The starting design is a 115-residue nanobody that sits with its CDR2 against strands of holo-[acyl-carrier-protein] synthase from Actinomycetes, while its CDR3 reaches toward the target's C-terminal tail. Every structure and every verdict on binding here comes from computation, not from experiment.

Target sequence: MAIRVGVDVVHISRMRRLLDQQPGLRTELFTSGERRTCGERRNGVGRLAARFAAKEAVLKAFGTGIGPRMRWIDVEIVTGALGRPSVQLYGEVAAVSARRGTQEIDVSLSHTGDVAVANAVVVTSPPDRPGEEEPSCCSS

Starting nanobody: EVQLVESGGGLVQAGESLRLSCAASGSTLPINTMGWYRQPPGKQREGVAAITSGGLKAYAESVKGRFAISKANAKNTVYLQMNSLRPEDTAVYYCKVRIGRRSYWGQGTQVTVSS

Predicted structure:
């Protein structure tokens, strides 16, 4: 069993400028569920920035960063009961997670002033033969 | 000995729903991961969805938003709720569980979606 950690910090003002200047970036970085949860109004950019920091933190904990064939929407921060965040994975990120034998991902997010921050903890229990034991939904 | 019992497959029309179940028995060790794979006609087996002991869920892009994986820990059972089915979802669906470092496969259940 191994534990990996990641952290990321995002300037909210920079996120706001990028989202304002680049049509389509909001849909490239965030799922429809994340956009719905964070809101479409100006005051929602801090929540979006924190979620982007969480995606970065998860990928840093995997040791990959955003890689080929990975998309930012392959990591979804889902808001559960009482506002607690959880993670769902798709596509190539799900494949990396499966190859690592990932058992749990936990994230914590916050923002204040111009700063959004997130931490991620990834717990793995690798199989004997990673390629044979991975779900192919997650594209080894 | 670990045994997997799959159920819930069948023939349905496009747009309908099915719910697959897979119950695992015969192990004293905790199940690390439970999941579903499928093999469409003439194609390679591909992953559909998985859920880990920690509750982490993963999905293939092709089923995102339509399929939902869940589990009942007391029964060592994994479920796949398949909504808005399409002819492209036609396949033999296999349950897979990982216990410790070993994986176990079900015999498969046919899902056929007609247009």
């Amino acid at each position: 069993m191994a534990i990996r950690v990641g952290v990321d910090v995002v300037h909210i003002s920079r996120m706001r400028r990028l989202l304002d200047q680049q049509p389509g970036l909001r849909t490239e970085l965030f799922t429809s569920g994340e956009r719905r949860t964070c809101g479409e109004r100006r005051n929602g950019v801090g929540r979006l920035a924190a979620r982007f920091a969480a995606k970065e933190a998860v990928l840093k904990a995997f040791g990959t960063g955003i890689g080929p064939r990975m998309r930012w929407i392959d990591v979804e921060i889902v808001t559960g009961a009482l506002g607690r965040p959880s993670v769902q994975l798709y596509g190539e990120v799900a494949a990396v997670s499966a190859r690592r034998g990932t058992q749990e991902i936990d994230v914590s997010l916050s923002h204040t002033g111009d700063v959004a921050v997130a931490n991620a903890v990834v717990v793995t229990s690798p199989p004997d033969r990673p390629g044979e034991e991975e779900p192919s939904c997650c594209s080894s | 000995e670990v045994q997997l019992v799959e159920s819930g497959g069948g023939l349905v029309q496009a747009g309908e729903s099915l719910r697959l179940s897979c119950a695992a028995s015969g192990s004293t060790l905790p199940i690390n991961t439970m999941g579903w794979y499928r093999q469409p006609p003439g194609k390679q087996r591909e992953g559909v969805a998985a859920i880990t002991s920690g509750g982490l869920k993963a999905y293939a892009e092709s089923v995102k938003g339509r399929f939902a994986i869940s589990k009942a820990n007391a029964k060592n059972t994994v479920y796949l709720q398949m909504n808005s089915l399409r002819p492209e979802d036609t396949a033999v669906y296999y349950c897979k569980v990982r216990i410790g470092r070993r994986s176990y496969w079900g015999q498969g259940t046919q899902v056929t979606v007609s247009s």

Numbering is sequential along each chain, not by an antibody scheme. Binder K57 and Y59 make backbone-to-backbone hydrogen bonds with target L89, and binder L56 rests on a largely nonpolar patch of target L89, T102 and I105. Binder T52, S53 and G54 all hydrogen-bond to target Q103. Salt bridges join binder E61 to target R71 and binder R101 to target D128. Each step is compared with the baseline, the best design so far.

Step 1, Y59A+R101H, gives a large predicted loss. Binder Y59 lies against target Y90, and alanine removes its ring, while a mostly neutral histidine is a poor substitute for the arginine paired with target D128. The variant cannot be placed reliably on the target, and either replacement could be responsible.

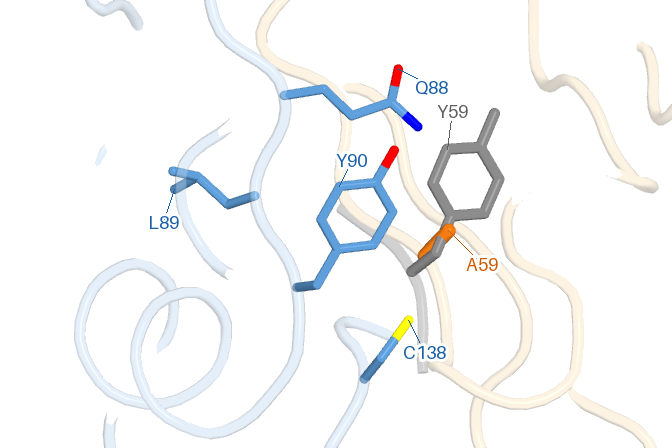
Binder Y59A near target Q88, L89 and Y90, with the old side chain gray, the new one orange and the target's residues blue. These views use one predicted model apiece and draw its polar contacts as dashes; the text counts only contacts that most of the models share.

In step 2, T52H+R101H ranks far worse and yields no dependable complex. The small binder T52 hydrogen-bonds to the backbone of target Q103, where an imidazole ring may fit badly. Since R101H appears in both steps, weaker pairing with target D128 is a possible common cause.

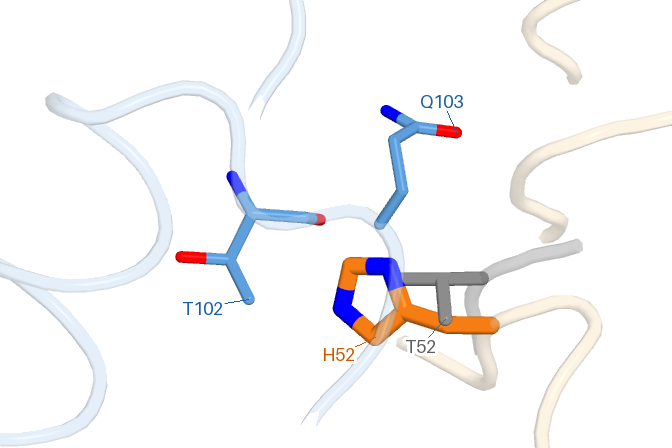
Binder T52H beside target T102 and Q103.

Step 3 tries S53L+A58F, and the predicted effect is strongly negative. Leucine lacks the hydroxyl with which binder S53 can bond to target Q103. Binder A58 only grazes target L89, A94, C137 and C138, but a phenyl ring may need more room than they leave. With no reliable placement, crowding remains an inference.

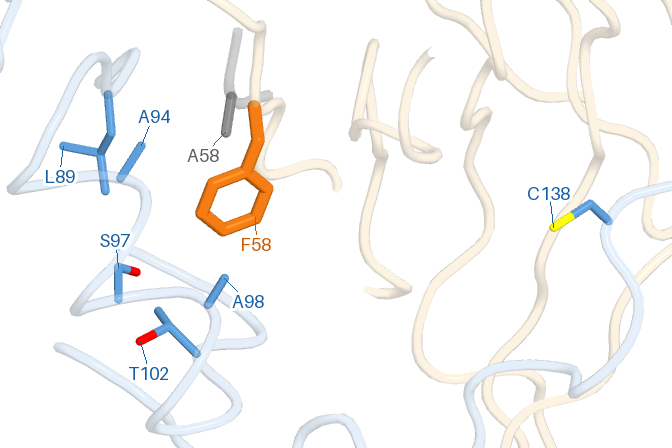
Binder A58F among target L89, A94, S97 and C138.

L56F+K57V, in step 4, comes out far behind in the prediction. Phenylalanine enlarges the side chain on the target's nonpolar patch, and valine puts a branched, uncharged residue where the binder backbone pairs with target L89. No trustworthy binding mode emerges to show which matters.

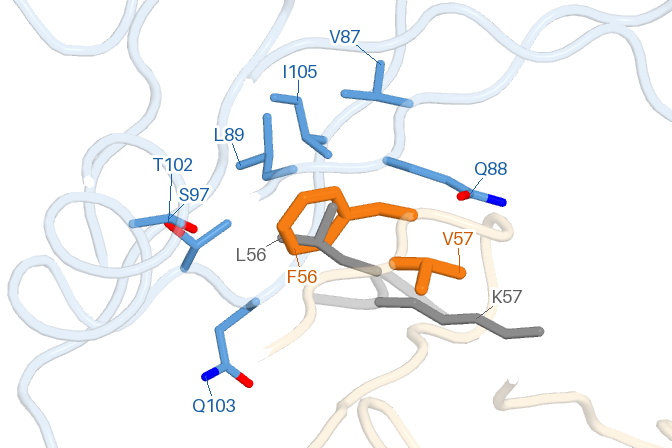
Binder L56F+K57V with target V87, Q88, L89, T102 and I105.

Step 5, R98D+R101I, is predicted to be very harmful. In the baseline, binder R98 hydrogen-bonds to the backbone of target S125 and leans on P127, while binder R101 pairs with target D128. The variant's position is uncertain, but removing two positive charges and adding a negative one probably suits this acidic tail poorly.

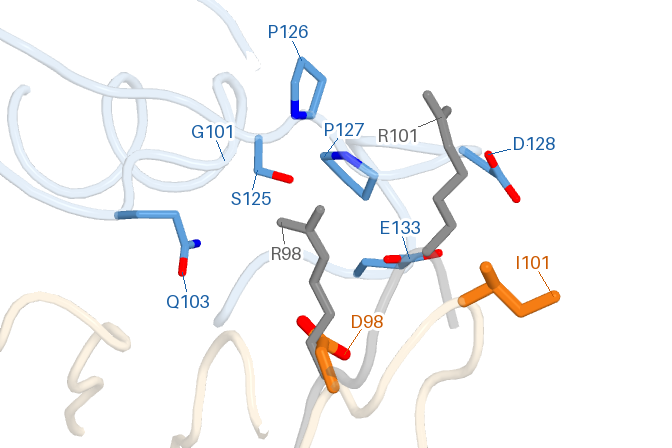
Binder R98D+R101I, overlaid on the earlier design's pose, near target S125, P127 and D128.

Step 6 combines M34A+T52S+L56F for a predicted gain, and all three replacements enter the baseline. The nanobody shifts on the target. Binder F56 keeps leucine's partners and also reaches target V87, S52 hydrogen-bonds to target E104 instead of Q103, and position 34 has no consistent contact before or after. Binder G54 also switches to target E104, and binder K57 adds backbone pairing with target V87. In exchange, binder S53 loses its bond to target Q103, and binder Y37 stops resting on target P135.

A larger ring plausibly covers the nonpolar patch better, although no single replacement can take the credit. Because L56F is accepted here, the loss in step 4 may reflect K57V, or a need for these accompanying replacements.

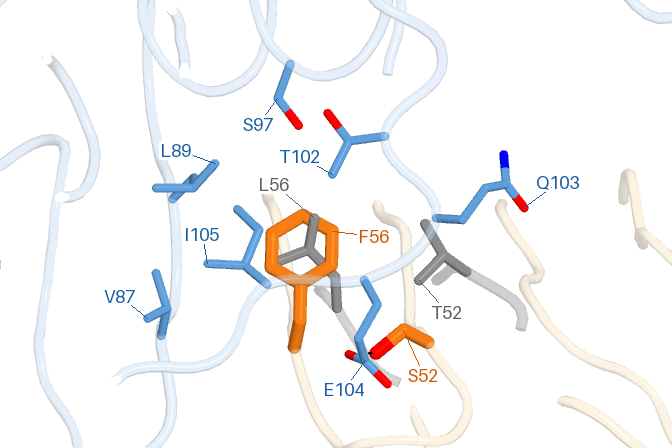
Binder T52S+L56F with target V87, L89, T102, E104 and I105.

In step 7, F56L+S103T ranks far worse than this new baseline, with no convincing placement. Leucine covers less surface than the ring that reaches target V87, and threonine's extra methyl may disturb the hydrogen bond from binder S103 to target D128. The result fits a useful role for F56 without isolating it.

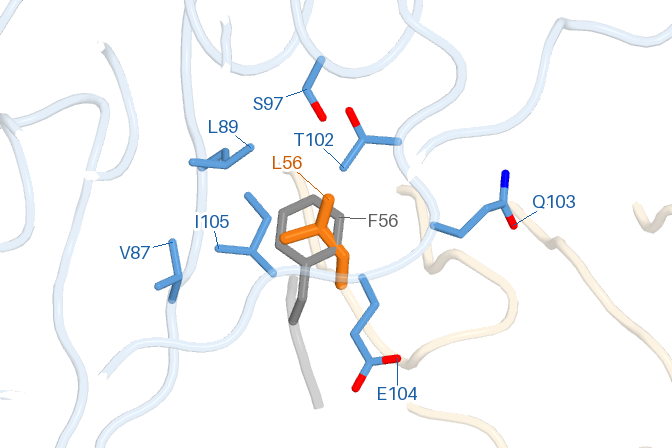
Binder F56L against target V87, L89, T102 and I105.

Step 8, K96Q+R98K, brings a large predicted loss. Binder K96 now forms a salt bridge with target D128, whereas binder R98 merely brushes target Q103 and S125. Neutralizing K96 therefore seems the likelier cause, though the variant gives no reliable complex to inspect.

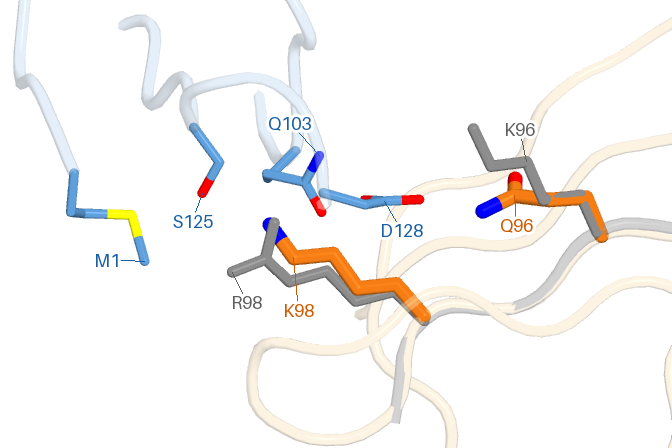
Binder K96Q+R98K, overlaid on the earlier design's pose, near target Q103, S125 and D128.

With S52H+F56N in step 9, the predicted effect is strongly negative. The nanobody shifts, and its H52 lies against target T102 and Q103, giving up serine's bond to E104. Binder G54 loses its bond to that glutamate too. Binder N56 touches target V87 and I105 and hydrogen-bonds to their backbones, but no longer covers L89 or T102. Binder S53 gains backbone pairing with target Q103, and binder Y37 returns to target P135. These new contacts apparently cannot repay the lost nonpolar burial and bonds to target E104.

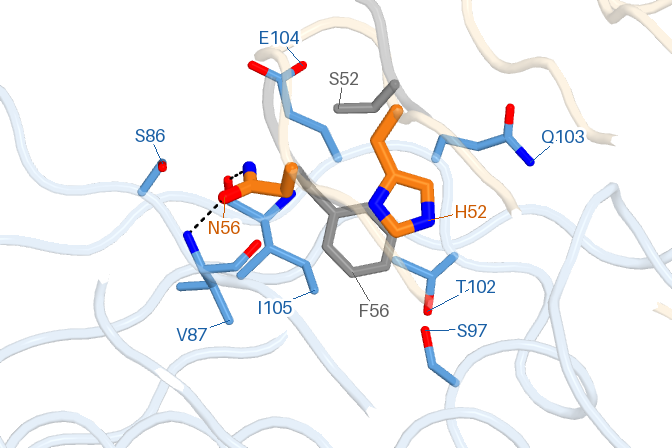
Binder S52H+F56N with target V87, T102, Q103, E104 and I105.

Step 10, A50I+S53R, comes out ahead in the prediction, and both replacements are carried forward. Binder position 50 has no lasting target contact in either form, and R53, like the serine before it, only skims target E104. Binder F56, however, now also presses against that glutamate. Arginine may offer favorable charge nearby, and isoleucine may support the CDR2 loop, but the contacts do not settle the reason.

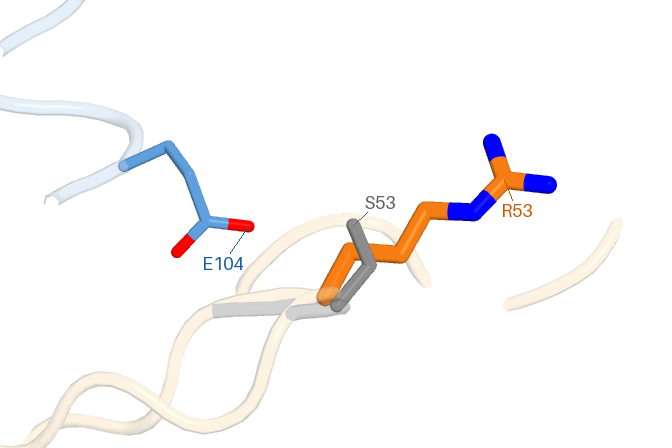
Binder S53R beside target E104.

In step 11, R53E+G55T+A58I is predicted to be very harmful, and the complex becomes uncertain. Glutamate puts a negative charge near target E104. Threonine restricts the binder backbone where glycine passes close to target S86, V87 and E104, and isoleucine adds bulk where alanine already meets target L89. Any of the three could contribute.

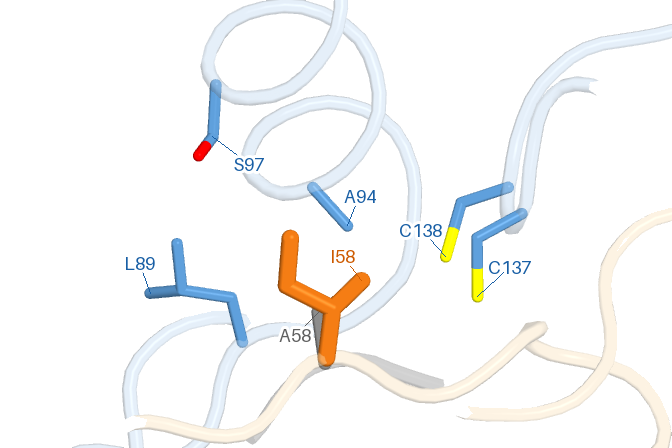
Binder A58I near target L89, A94 and S97.

R98M+R102D+S103L, in step 12, ranks far worse. In this baseline, binder R98 makes a salt bridge with target D128, which methionine cannot keep. Binder R102 has no regular partner, and binder S103 only grazes target E132. No dependable placement results, and as in step 5, a less positive CDR3 is a plausible cause.

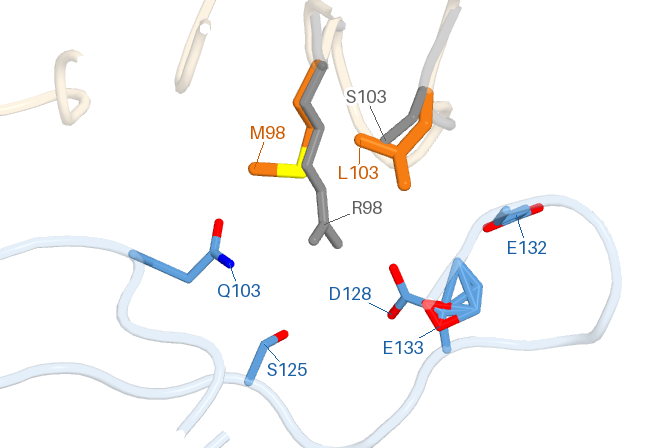
Binder R98M+S103L, overlaid on the earlier design's pose, near target D128, E132 and E133.

Step 13, G54E+G55S, gives a predicted loss. Binder E54 keeps its backbone hydrogen bond to target E104 and now lies against it, and the backbone of binder S55 bonds to the same residue. However, binder F56 loses contact with target V87. That loss, the meeting of like charges, or reduced loop flexibility may outweigh the added bond.

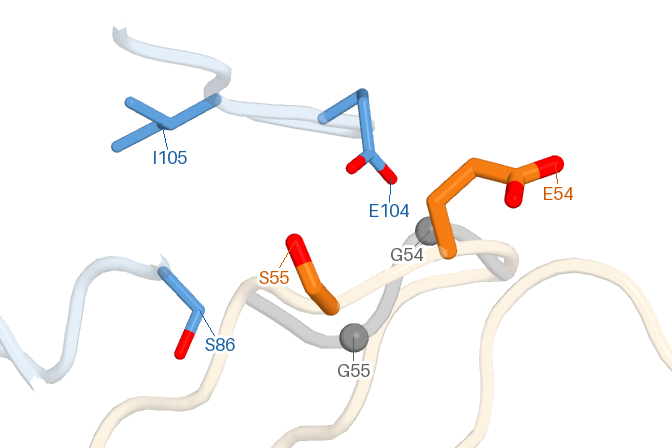
Binder G54E+G55S with target S86, E104 and I105.

In step 14, L29G+S103N is predicted to be helpful, and the pair joins the baseline. Binder position 29, in CDR1, makes no persistent target contact as leucine or glycine. Binder position 103 trades a faint touch on target E132 for one on D128. These contacts do not explain the gain.

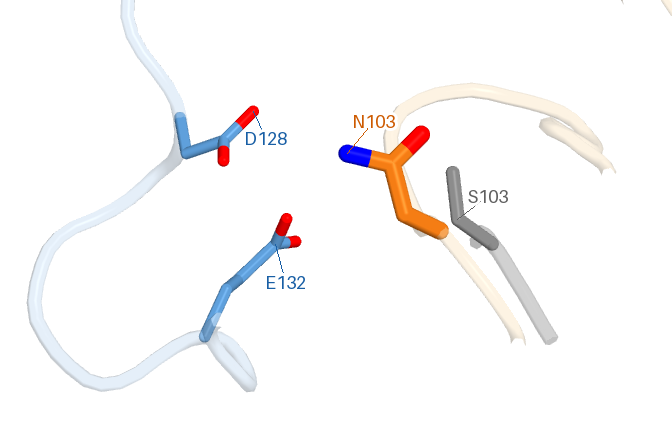
Binder S103N near target D128 and E132.

Step 15, R98T+R102F, comes out behind in the prediction, so the baseline stands. Binder R98 lies along target Q103 and pairs with D128, whereas the short, neutral threonine hardly reaches Q103 and loses the salt bridge. Binder position 102 has no stable partner in either form, which points toward R98T, although both replacements remove positive charge.

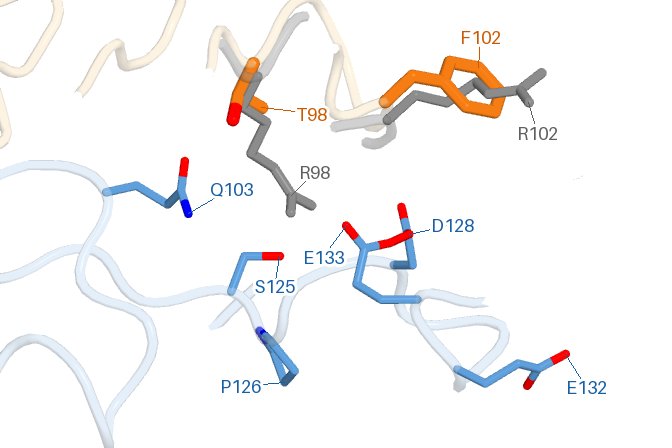
Binder R98T+R102F with target Q103, S125, D128 and E132.

The best design overall is the one from step 14. It carries L29G+M34A+A50I+T52S+S53R+L56F+S103N, ranks far better than the start, and has a confidently predicted interface.

Final nanobody: EVQLVESGGGLVQAGESLRLSCAASGSTGPINTAGWYRQPPGKQREGVAIISRGGFKAYAESVKGRFAISKANAKNTVYLQMNSLRPEDTAVYYCKVRIGRRNYWGQGTQVTVSS

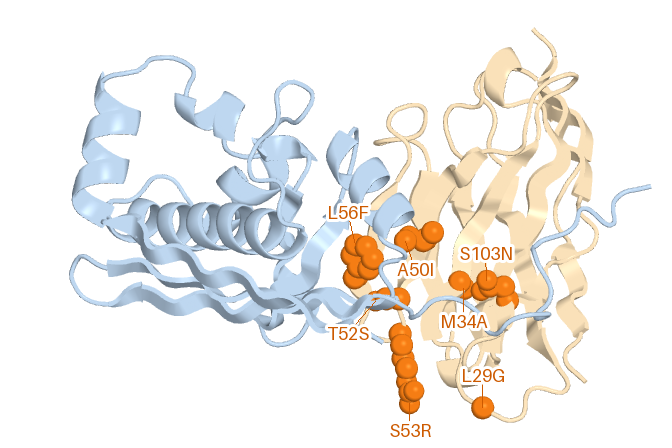
The whole final complex, with the target pale blue, the binder pale orange and the side chains that differ from the start as orange spheres.

Against this target, the predictions favor a CDR2 that combines backbone pairing with nonpolar cover. Binder K57 pairs with target V87 and L89, and binder Y59 pairs with target L89 while laying its ring on Y90. A large aromatic side chain at binder position 56 spans target V87, L89, T102, E104 and I105. Small residues appear to suit the positions around it, with binder S52 and G54 hydrogen-bonding to target E104 and binder A58 fitting beside target L89. At the edges, the predictions favor complementary charges: binder E61 against target R71, and a long, positive CDR3 side chain, here R98, against target D128.

The changes to avoid, each inferred from combined replacements, are added bulk at binder positions 52 and 58, loss of the rings at 56 and 59, acidic residues near target E104, and removal of positive charge from CDR3. Extra hydrogen bonds bring no predicted benefit in the variants that also give up nonpolar contact at binder position 56.